# Nanobody variants against an Actinomycetes protein

The target is a pyridoxamine 5'-phosphate oxidase N-terminal domain-containing protein from Actinomycetes.

Target sequence: MLAEDVRVLAAGRTLGIFTTLMPGGQPQTSAVWPHADERHILVGTNDSRQKYRNVARDPRVNILLLDPDNSRRYIEVRGRVVQVVRGEEALALARTTFTKWTGSPQVRQAEGERVLLRVRAEHIHRKE

Starting nanobody, numbered sequentially along the chain: EVQLVESGGGLVQPGGSLRLSCAASGFTISFYNAIGWVRRAPGKGEELVAYFMIGPDETDYADSVKGRFTISADISKNTAYLQMNSLRVEDTAVYYCAKIEAVGRRAVYHWGQGTLVTVSS

Co-folded model of the target and the binder:
């Protein structure tokens, strides 16, 4: 099960800094609006994006979760993408995330297919 | 207080281009934000033509403008933009910049004053 403080932070309106590995190992970092369930941190993206292509080849990832209410607090999660989900479940995550941030569930994407990345946390570092 | 000031509207011939600007004050445009452009044409309701969810770097466009309009933001200038190419008479409208956020379960738009775009021969 995902640690409760990680789950609560990831499920909030929390900015995530998501790092994946390029071919050859160069880190690539991007901003994401994450989510979480009982077991995983959830990252929505599209299969046309570099972060997706990176994790499809090498599942190792890093996520820095920035506390929106305390700029000195963050949680760093080192982990792996253990599942790539498509279809309605991926669209439902997109709607949930966009509603959380904007009040609007509208998701329209012209390129590629929406995917949901389930991230298993393997090492957690808490800075307070 | 949150304020958005649009500029760059004007008269342009069909096929022309305009770039609208949206200067923000009272908040800093960031990866926590979503910004939109809404237009109101004479006798018509509001149409969200472009939407930018800055954190995940995701944009969306109304079908009527897709391929012709591009939304962007320059965080260092605290300004959002709408590049409008291949303009048509049907694009004539007052264009509003909006900061879009959730309050509870509903969207709340913080509107600017708007800038008029007229496309005509």
């Amino acid at each position: 099960m995902l640690a409760e403080d990680v789950r609560v932070l990831a499920a909030g309106r929390t900015l995530g800094i998501f790092t994946t590995l390029m071919p050859g190992g160069q880190p690539q970092t991007s901003a994401v609006w994450p989510h979480a369930d009982e077991r995983h941190i959830l990252v929505g993206t599209n299969d046309s994006r570099q972060k997706y292509r990176n994790v499809a080849r090498d599942p190792r990832v890093n996520i820095l979760l920035l506390d929106p209410d305390n700029s000195r607090r963050y949680i760093e999660v080192r982990g792996r993408v253990v599942q790539v989900v498509r279809g309605e479940e991926a669209l439902a995550l997109a709607r949930t995330t966009f509603t959380k941030w904007t009040g609007s569930p509208q998701v329209r994407q012209a390129e590629g297919e929406r995917v949901l990345l389930r991230v298993r946390a393997e090492h957690i570092h808490r800075k307070e | 207080e949150v304020q958005l000031v649009e500029s760059g509207g004007g008269l342009v011939q069909p096929g022309g281009s305009l770039r609208l600007s949206c200067a923000a004050s009272g908040f800093t445009i960031s990866f926590y934000n979503a910004i939109g452009w809404v237009r109101r044409a004479p006798g018509k309701g509001e149409e969200l033509v472009a939407y930018f969810m800055i954190g995940p770097d995701e944009t969306d466009y109304a079908d009527s403008v897709k391929g012709r309009f591009t939304i962007s933001a320059d965080i260092s200038k605290n300004t959002a933009y709408l590049q409008m190419n291949s303009l048509r008479v049907e694009d004539t409208a007052v264009y509003y910049c909006a900061k879009i956020e959730a309050v509870g379960r509903r969207a709340v738009y913080h509107w600017g004053q708007g800038t008029l775009v007229t496309v005509s021969s």

Every structure here is a computed model, and every binding outcome is a prediction rather than a measurement.

## Design 1

Problem: Is the nanobody's predicted binding to the target lower or higher after E101H?

Solution: Much lower. In the starting design, Glu101 of the binder's CDR3 loop only grazes target Trp101 and Thr102, yet with histidine there is no reliably modeled complex. Such light contacts do not explain the loss. The starting design remains the parent, the sequence on which changes are made.

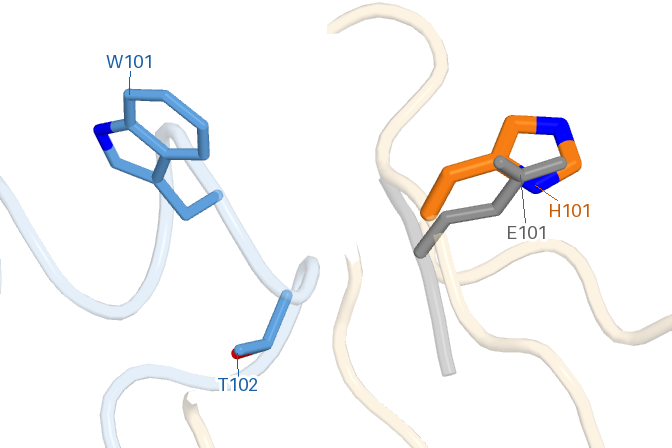
E101H beside target Trp101 and Thr102, with the old side chain gray, the new one orange and target residues blue. Throughout, dashed lines are the polar contacts of just the one model drawn; the text counts only contacts that most of the models share.

## Design 2

Problem: Would the P56I variant be expected to hurt the binder's grip on the target?

Solution: Yes, it is predicted to weaken binding severely. Pro56 in CDR2 rests against target Trp33 and makes a backbone hydrogen bond to target Arg49. The isoleucine variant cannot be placed with confidence, perhaps because proline's rigid ring sets a loop shape that serves both contacts.

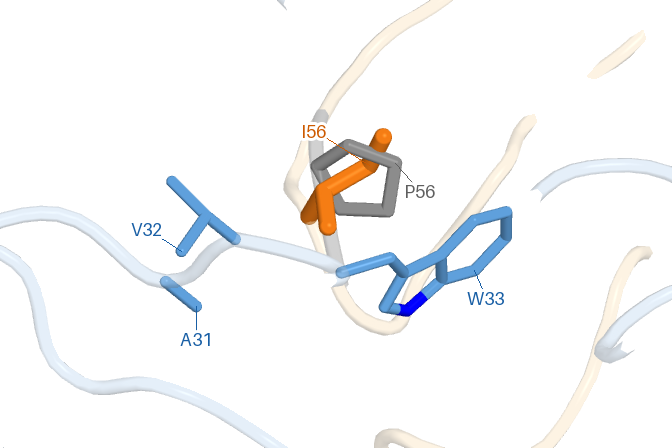
P56I with target Ala31, Val32 and Trp33.

## Design 3

Problem: Is the variant with D57E and A102W predicted to be the better binder?

Solution: No, it is predicted far worse. In the parent, the backbone of CDR2 Asp57 bonds to target Arg49. Ala102 in CDR3 lies against target Thr102 and forms backbone hydrogen bonds with target Arg13 and Trp101. The variant has no dependable fit. So close an approach may leave little room for tryptophan, though this pair cannot separate the changes.

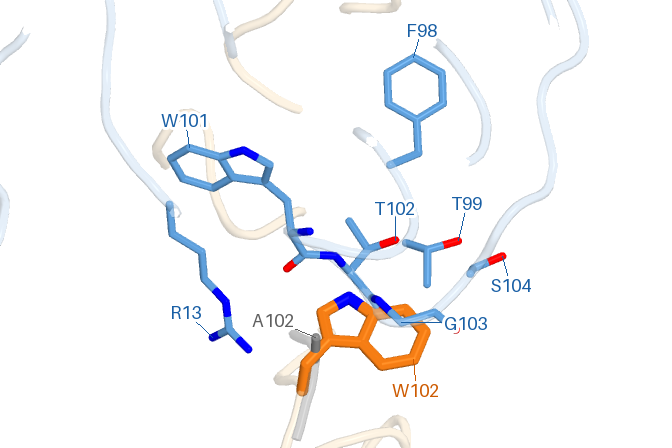
A102W laid onto the parent's pose, among target Arg13, Phe98, Trp101 and Thr102.

## Design 4

Problem: Is computed binding lower or higher after I100N and R106E?

Solution: Far lower. In the parent's CDR3, Ile100 brushes target Thr102 and Arg106 brushes target Gly103, while the variant's placement is uncertain. Making a hydrophobic residue polar or reversing a charge could unsettle the loop, but these faint contacts point to neither cause.

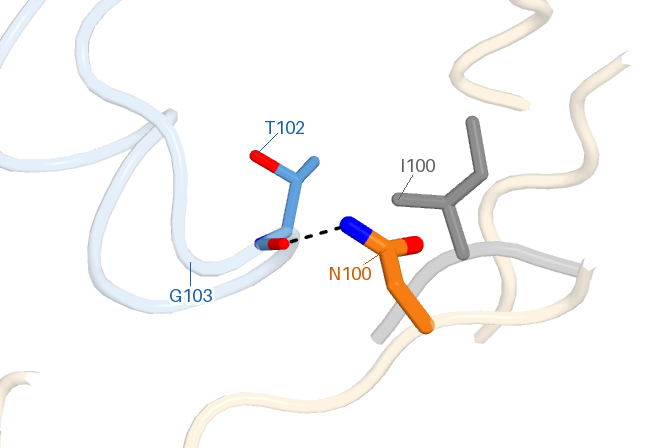
I100N near target Thr102 and Gly103.

## Design 5

Problem: Would F31L with R105G hurt the binder's modeled grip?

Solution: No, the pair is predicted to improve it. Leu31 in CDR1 does what Phe31 does, nestling against target Leu15 and Ala31 with a backbone hydrogen bond to target Trp33. In CDR3, position 105 only skims target Gly103 as either arginine or glycine. Leucine may suit the aliphatic patch better, or glycine may relax its loop, but the unchanged contacts do not say. This design becomes the parent.

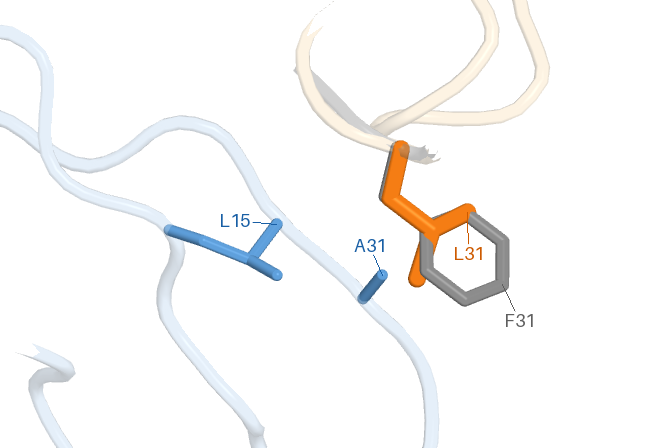
F31L against target Leu15 and Ala31.

## Design 6

Problem: Do D57L and A102G together give the better predicted binder?

Solution: No, a much worse one. The parent's Asp57 bonds through its backbone to target Arg49, while its Ala102 touches target Thr102 and pairs backbone to backbone with target Trp101. No convincing complex emerges for the variant. Glycine removes a packing methyl group and adds flexibility, and leucine removes a negative charge near an arginine. Either could be costly.

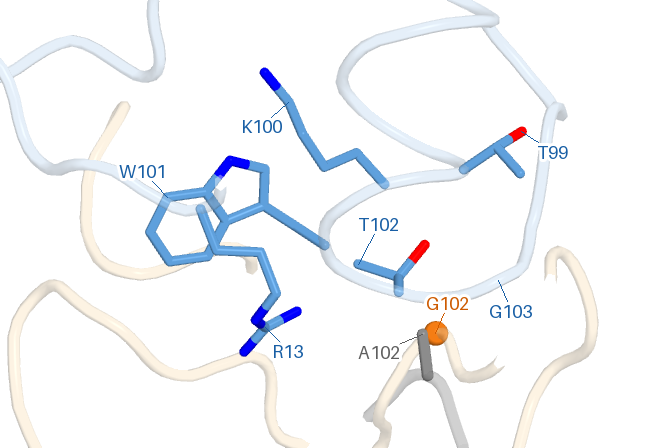
A102G with target Arg13 and the stretch from Thr99 to Gly103.

## Design 7

Problem: Does predicted binding fall or rise after Y32W and I100A?

Solution: It falls steeply. Tyr32 in CDR1 sits against target Leu15 and Trp101, and binder Ile100 lightly meets target Thr102. With both replaced, the model finds no trustworthy arrangement. Tryptophan may be too bulky for the tyrosine's place, or alanine too small to support CDR3.

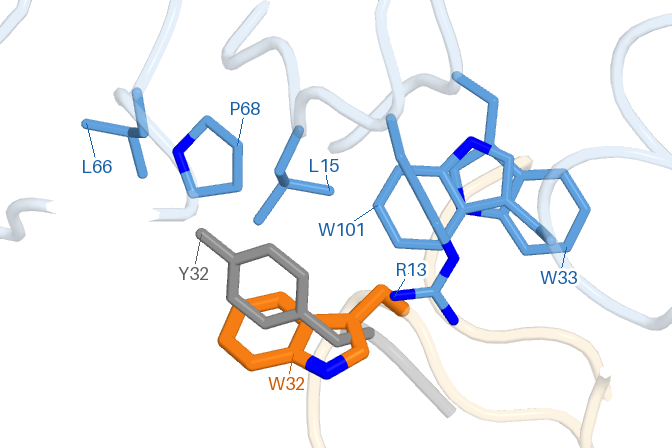
Y32W among target Leu15, Trp33, Leu66, Pro68 and Trp101.

## Design 8

Problem: Would G55W be expected to loosen the binder's hold?

Solution: Yes, predicted binding is far weaker. Gly55 in CDR2 passes close to target Ala31, Val32 and Trp33 with little contact, and the tryptophan variant yields no reliable complex. A large ring probably cannot fit between the loop and this target strand. The loop may also need backbone angles that favor glycine.

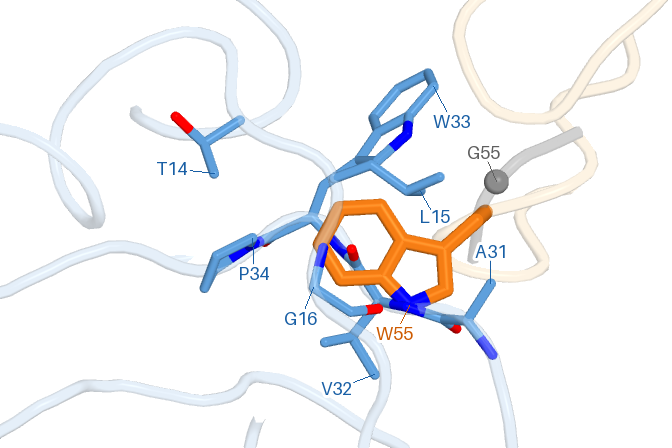
G55W laid onto the parent's pose, with target Leu15, Ala31, Val32 and Trp33.

## Design 9

Problem: Is the variant with M53I and A107N predicted to outdo the parent?

Solution: No, it is predicted much worse. Met53 in CDR2 contacts the rings of target Trp33 and Phe98, and Ala107 in CDR3 lies against target Gly103. The variant's position on the target is unresolved. Isoleucine branches near the backbone and may lack methionine's reach, while asparagine brings a larger, polar group to a close contact. Either could be responsible.

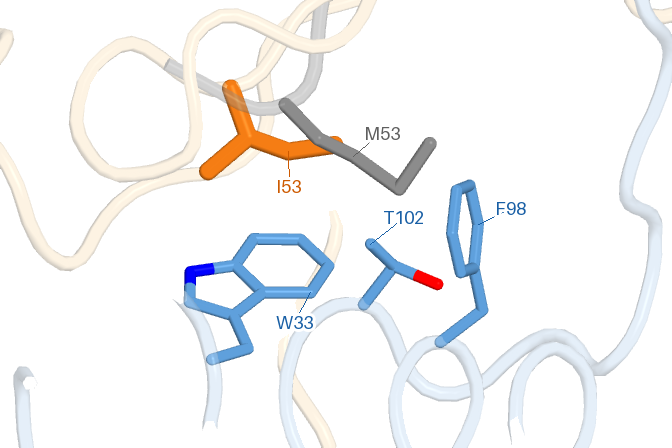
M53I with target Trp33, Phe98 and Thr102.

## Design 10

Problem: Is modeled binding lower or higher after Y32I and M53L?

Solution: Lower. Binder Leu53 keeps methionine's contacts with target Trp33 and Phe98. Binder Ile32 still meets target Trp101 but loses the tyrosine's contact with target Leu15. This suggests that isoleucine is too short to span the patch, although a cost from Leu53 cannot be excluded.

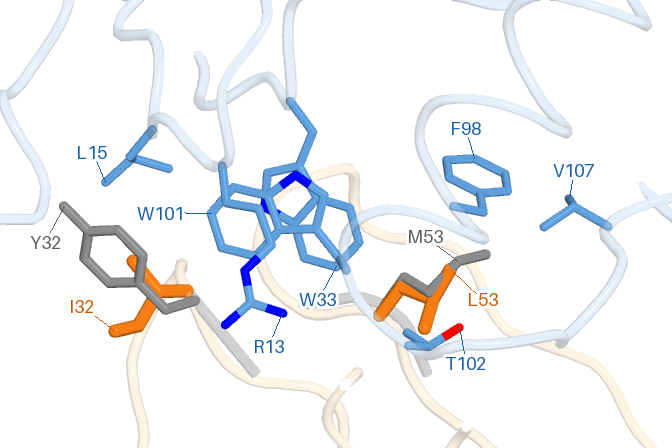
Y32I and M53L with target Leu15, Trp33, Phe98 and Trp101.

## Design 11

Problem: Would M53F alone hurt the predicted grip?

Solution: Yes, it is expected to weaken binding greatly. The parent's Met53 lies against target Trp33 and Phe98, whereas the phenylalanine variant cannot be docked convincingly. Aromatic neighbors do not guarantee that another ring will fit, and this space seems to favor a slender, flexible chain.

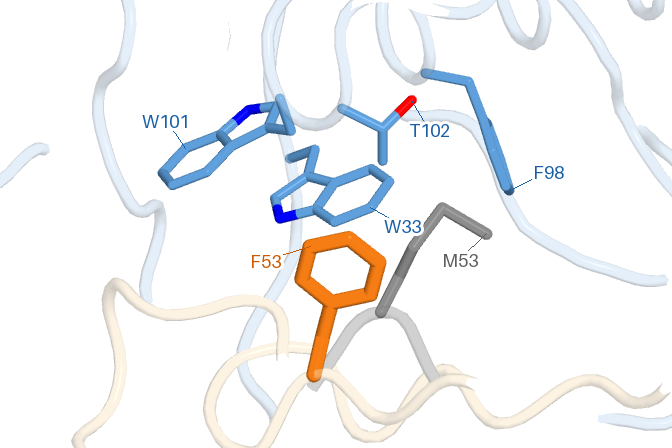
M53F among target Trp33, Phe98, Trp101 and Thr102.

## Design 12

Problem: Is A102W on its own predicted to give the better binder?

Solution: No, a far worse one. Binder Ala102 tucks against target Thr102 and shares a backbone hydrogen bond with target Trp101. Tryptophan leaves no dependable complex, as in Design 3, but now the change is isolated. Its bulk probably keeps the two backbones apart.

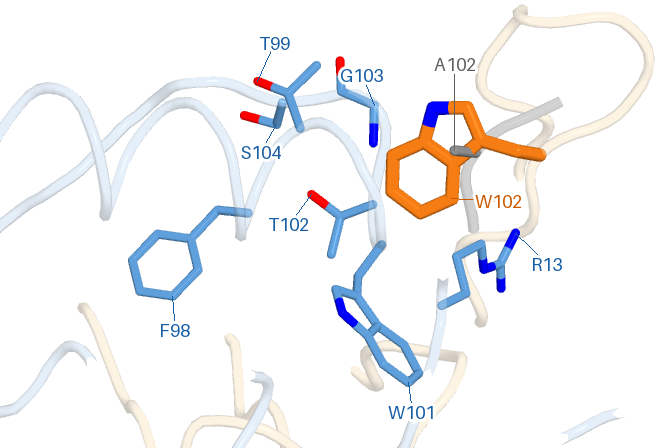
A102W laid onto the parent's pose, near target Arg13, Phe98, Trp101 and Thr102.

## Design 13

Problem: Is predicted binding lower or higher after Y51V?

Solution: Higher. Tyr51 in CDR2 hydrogen-bonds to the backbone of target Gln106, whereas Val51 has no lasting contact with the target. A lost bond does not explain the gain. Possibly the smaller side chain lets neighboring residues settle better beside this target loop. Y51V joins F31L and R105G in the new parent.

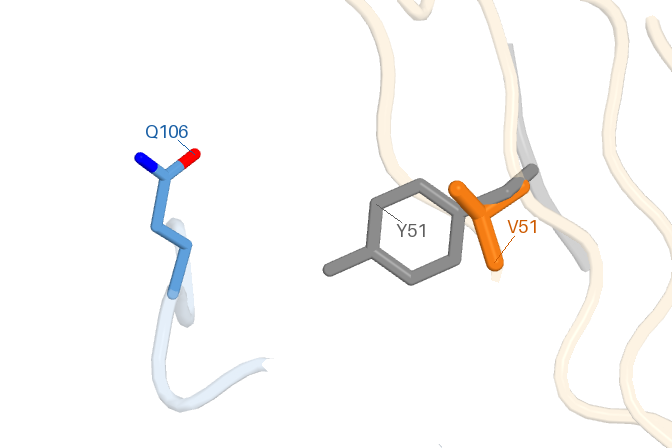
Y51V beside target Gln106.

## Design 14

Problem: Would Y32F with E58D weaken the binder's computed hold?

Solution: Yes, by a large predicted margin. Binder Phe32 retains the contacts with target Leu15 and Trp101. In CDR2, Asp58 keeps Glu58's salt bridge to target Arg114 and adds a bridge to target Arg49 and contact with target Phe98. Binder Asp60 also gains a hydrogen bond to the backbone of target Arg108. These richer contacts fail to explain the result, which could stem from the missing hydroxyl or the shorter acid.

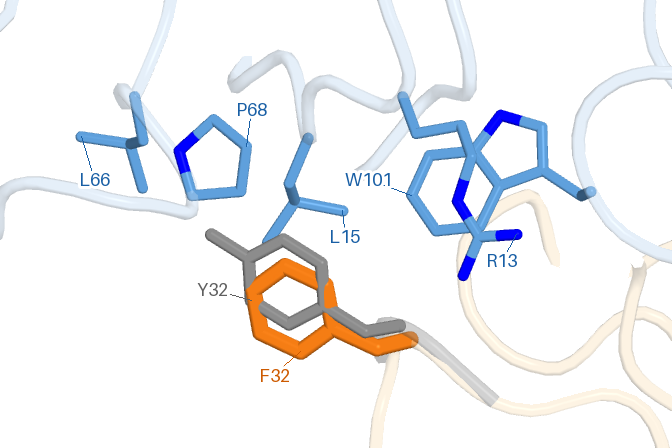
Y32F with target Arg13, Leu15, Leu66, Pro68 and Trp101.

## Design 15

Problem: Is the variant with L31F and D57I predicted to be the better binder?

Solution: No, it is predicted worse. Binder Phe31 keeps the contacts with target Leu15, Ala31 and Trp33, and binder Ile57 keeps the backbone bond to target Arg49, so no lost contact accounts for the drop. A preference for Leu31 would agree with Design 5, but removing an acid near the arginine may also matter.

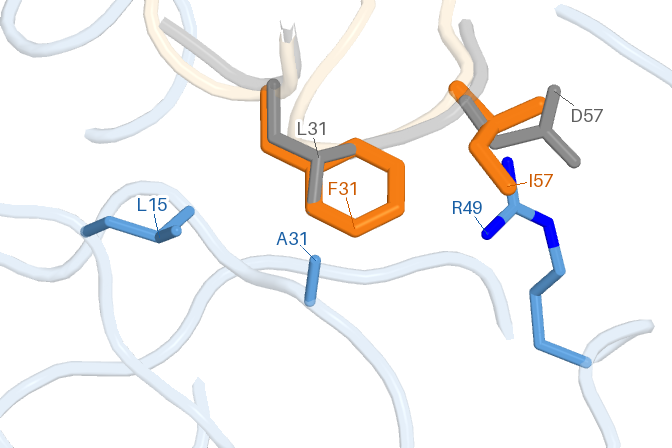
L31F and D57I with target Leu15, Ala31 and Arg49.

## Design 16

Problem: Is expected binding lower or higher after Y32F and A107V?

Solution: Much lower. Binder Phe32 holds target Leu15 but loses Trp101, while binder Val107 reaches target Thr102 as well as Gly103. Binder Met53, Lys66 and Ala102 gain packing against target Thr102, Arg108 and Arg13, respectively. However, backbone hydrogen bonds disappear between binder Leu31 and target Trp33, and between binder Ala102 and target Arg13 and Trp101.

The binder appears to shift, trading precise bonds for extra packing. Y32F is shared with Design 14, which casts suspicion on it without isolating it.

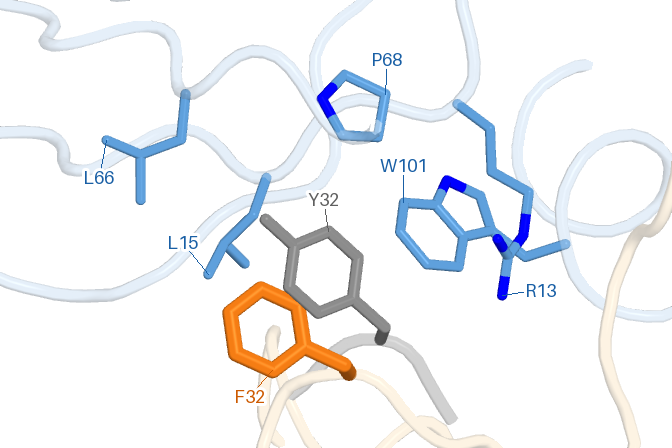
Y32F shown among target Arg13, Leu15, Leu66, Pro68 and Trp101.

## Design 17

Problem: Would L31V with P56W be expected to hurt the binder's grip?

Solution: Yes, predicted binding drops sharply. The parent's Leu31 covers target Leu15 and Ala31, and its Pro56 leans on target Trp33, with their backbones bonding to target Trp33 and Arg49, respectively. The variant has no credible placement. Valine may be too short, and losing proline may distort CDR2, in keeping with Design 2.

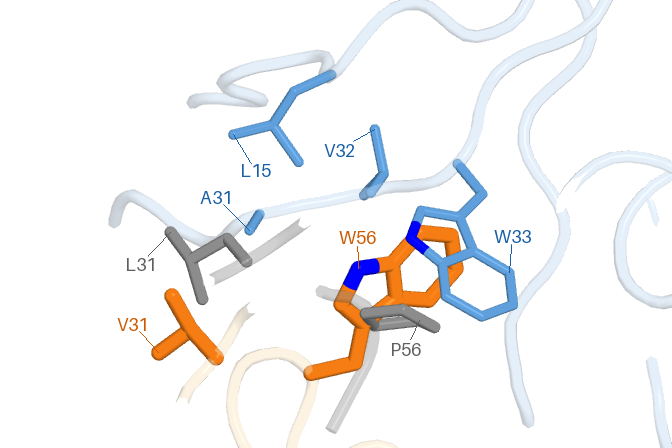
P56W and L31V with target Leu15, Ala31, Val32 and Trp33.

## What the target wants from a binder

The best overall is Design 13, carrying F31L, Y51V and R105G. It is predicted to bind far better than the starting design, with moderate confidence in the modeled interface.

Final sequence: EVQLVESGGGLVQPGGSLRLSCAASGFTISLYNAIGWVRRAPGKGEELVAVFMIGPDETDYADSVKGRFTISADISKNTAYLQMNSLRVEDTAVYYCAKIEAVGGRAVYHWGQGTLVTVSS

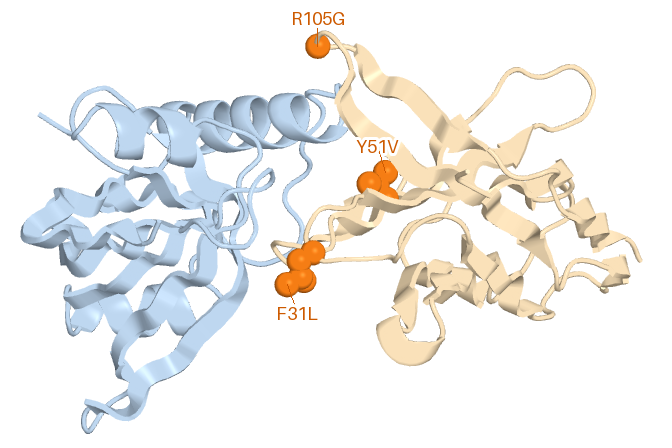
The whole final complex, with the target pale blue, the binder pale orange and the side chains that differ from the start as orange spheres.

The predictions favor closely fitted side chains over the target's hydrophobic Leu15, Ala31, Trp33, Phe98 and Trp101. On the binder, that means leucine at 31, tyrosine at 32, flexible methionine at 53 and proline at 56, with glycine at 55. The evidence for 31 and 32 comes only from paired changes.

The binder's acidic residues meet the target's arginines: Glu58 pairs with Arg114, and Asp60 and framework Asp63 with Arg108, while the Asp57 backbone bonds to Arg49. In CDR3, the models favor hydrophobic Ile100 against target Thr102, small Ala102 bonding through its backbone to target Arg13 and Trp101, and small Ala107 against target Gly103. Valine is preferred to tyrosine at binder position 51, and Gly105 is favored at least in company with Leu31.

The predictions argue against bulky rings at binder positions 53, 55 and 102, against replacing Pro56, and against histidine in place of Glu101. They favor keeping the snug fit and its backbone hydrogen bonds over simply adding contacts.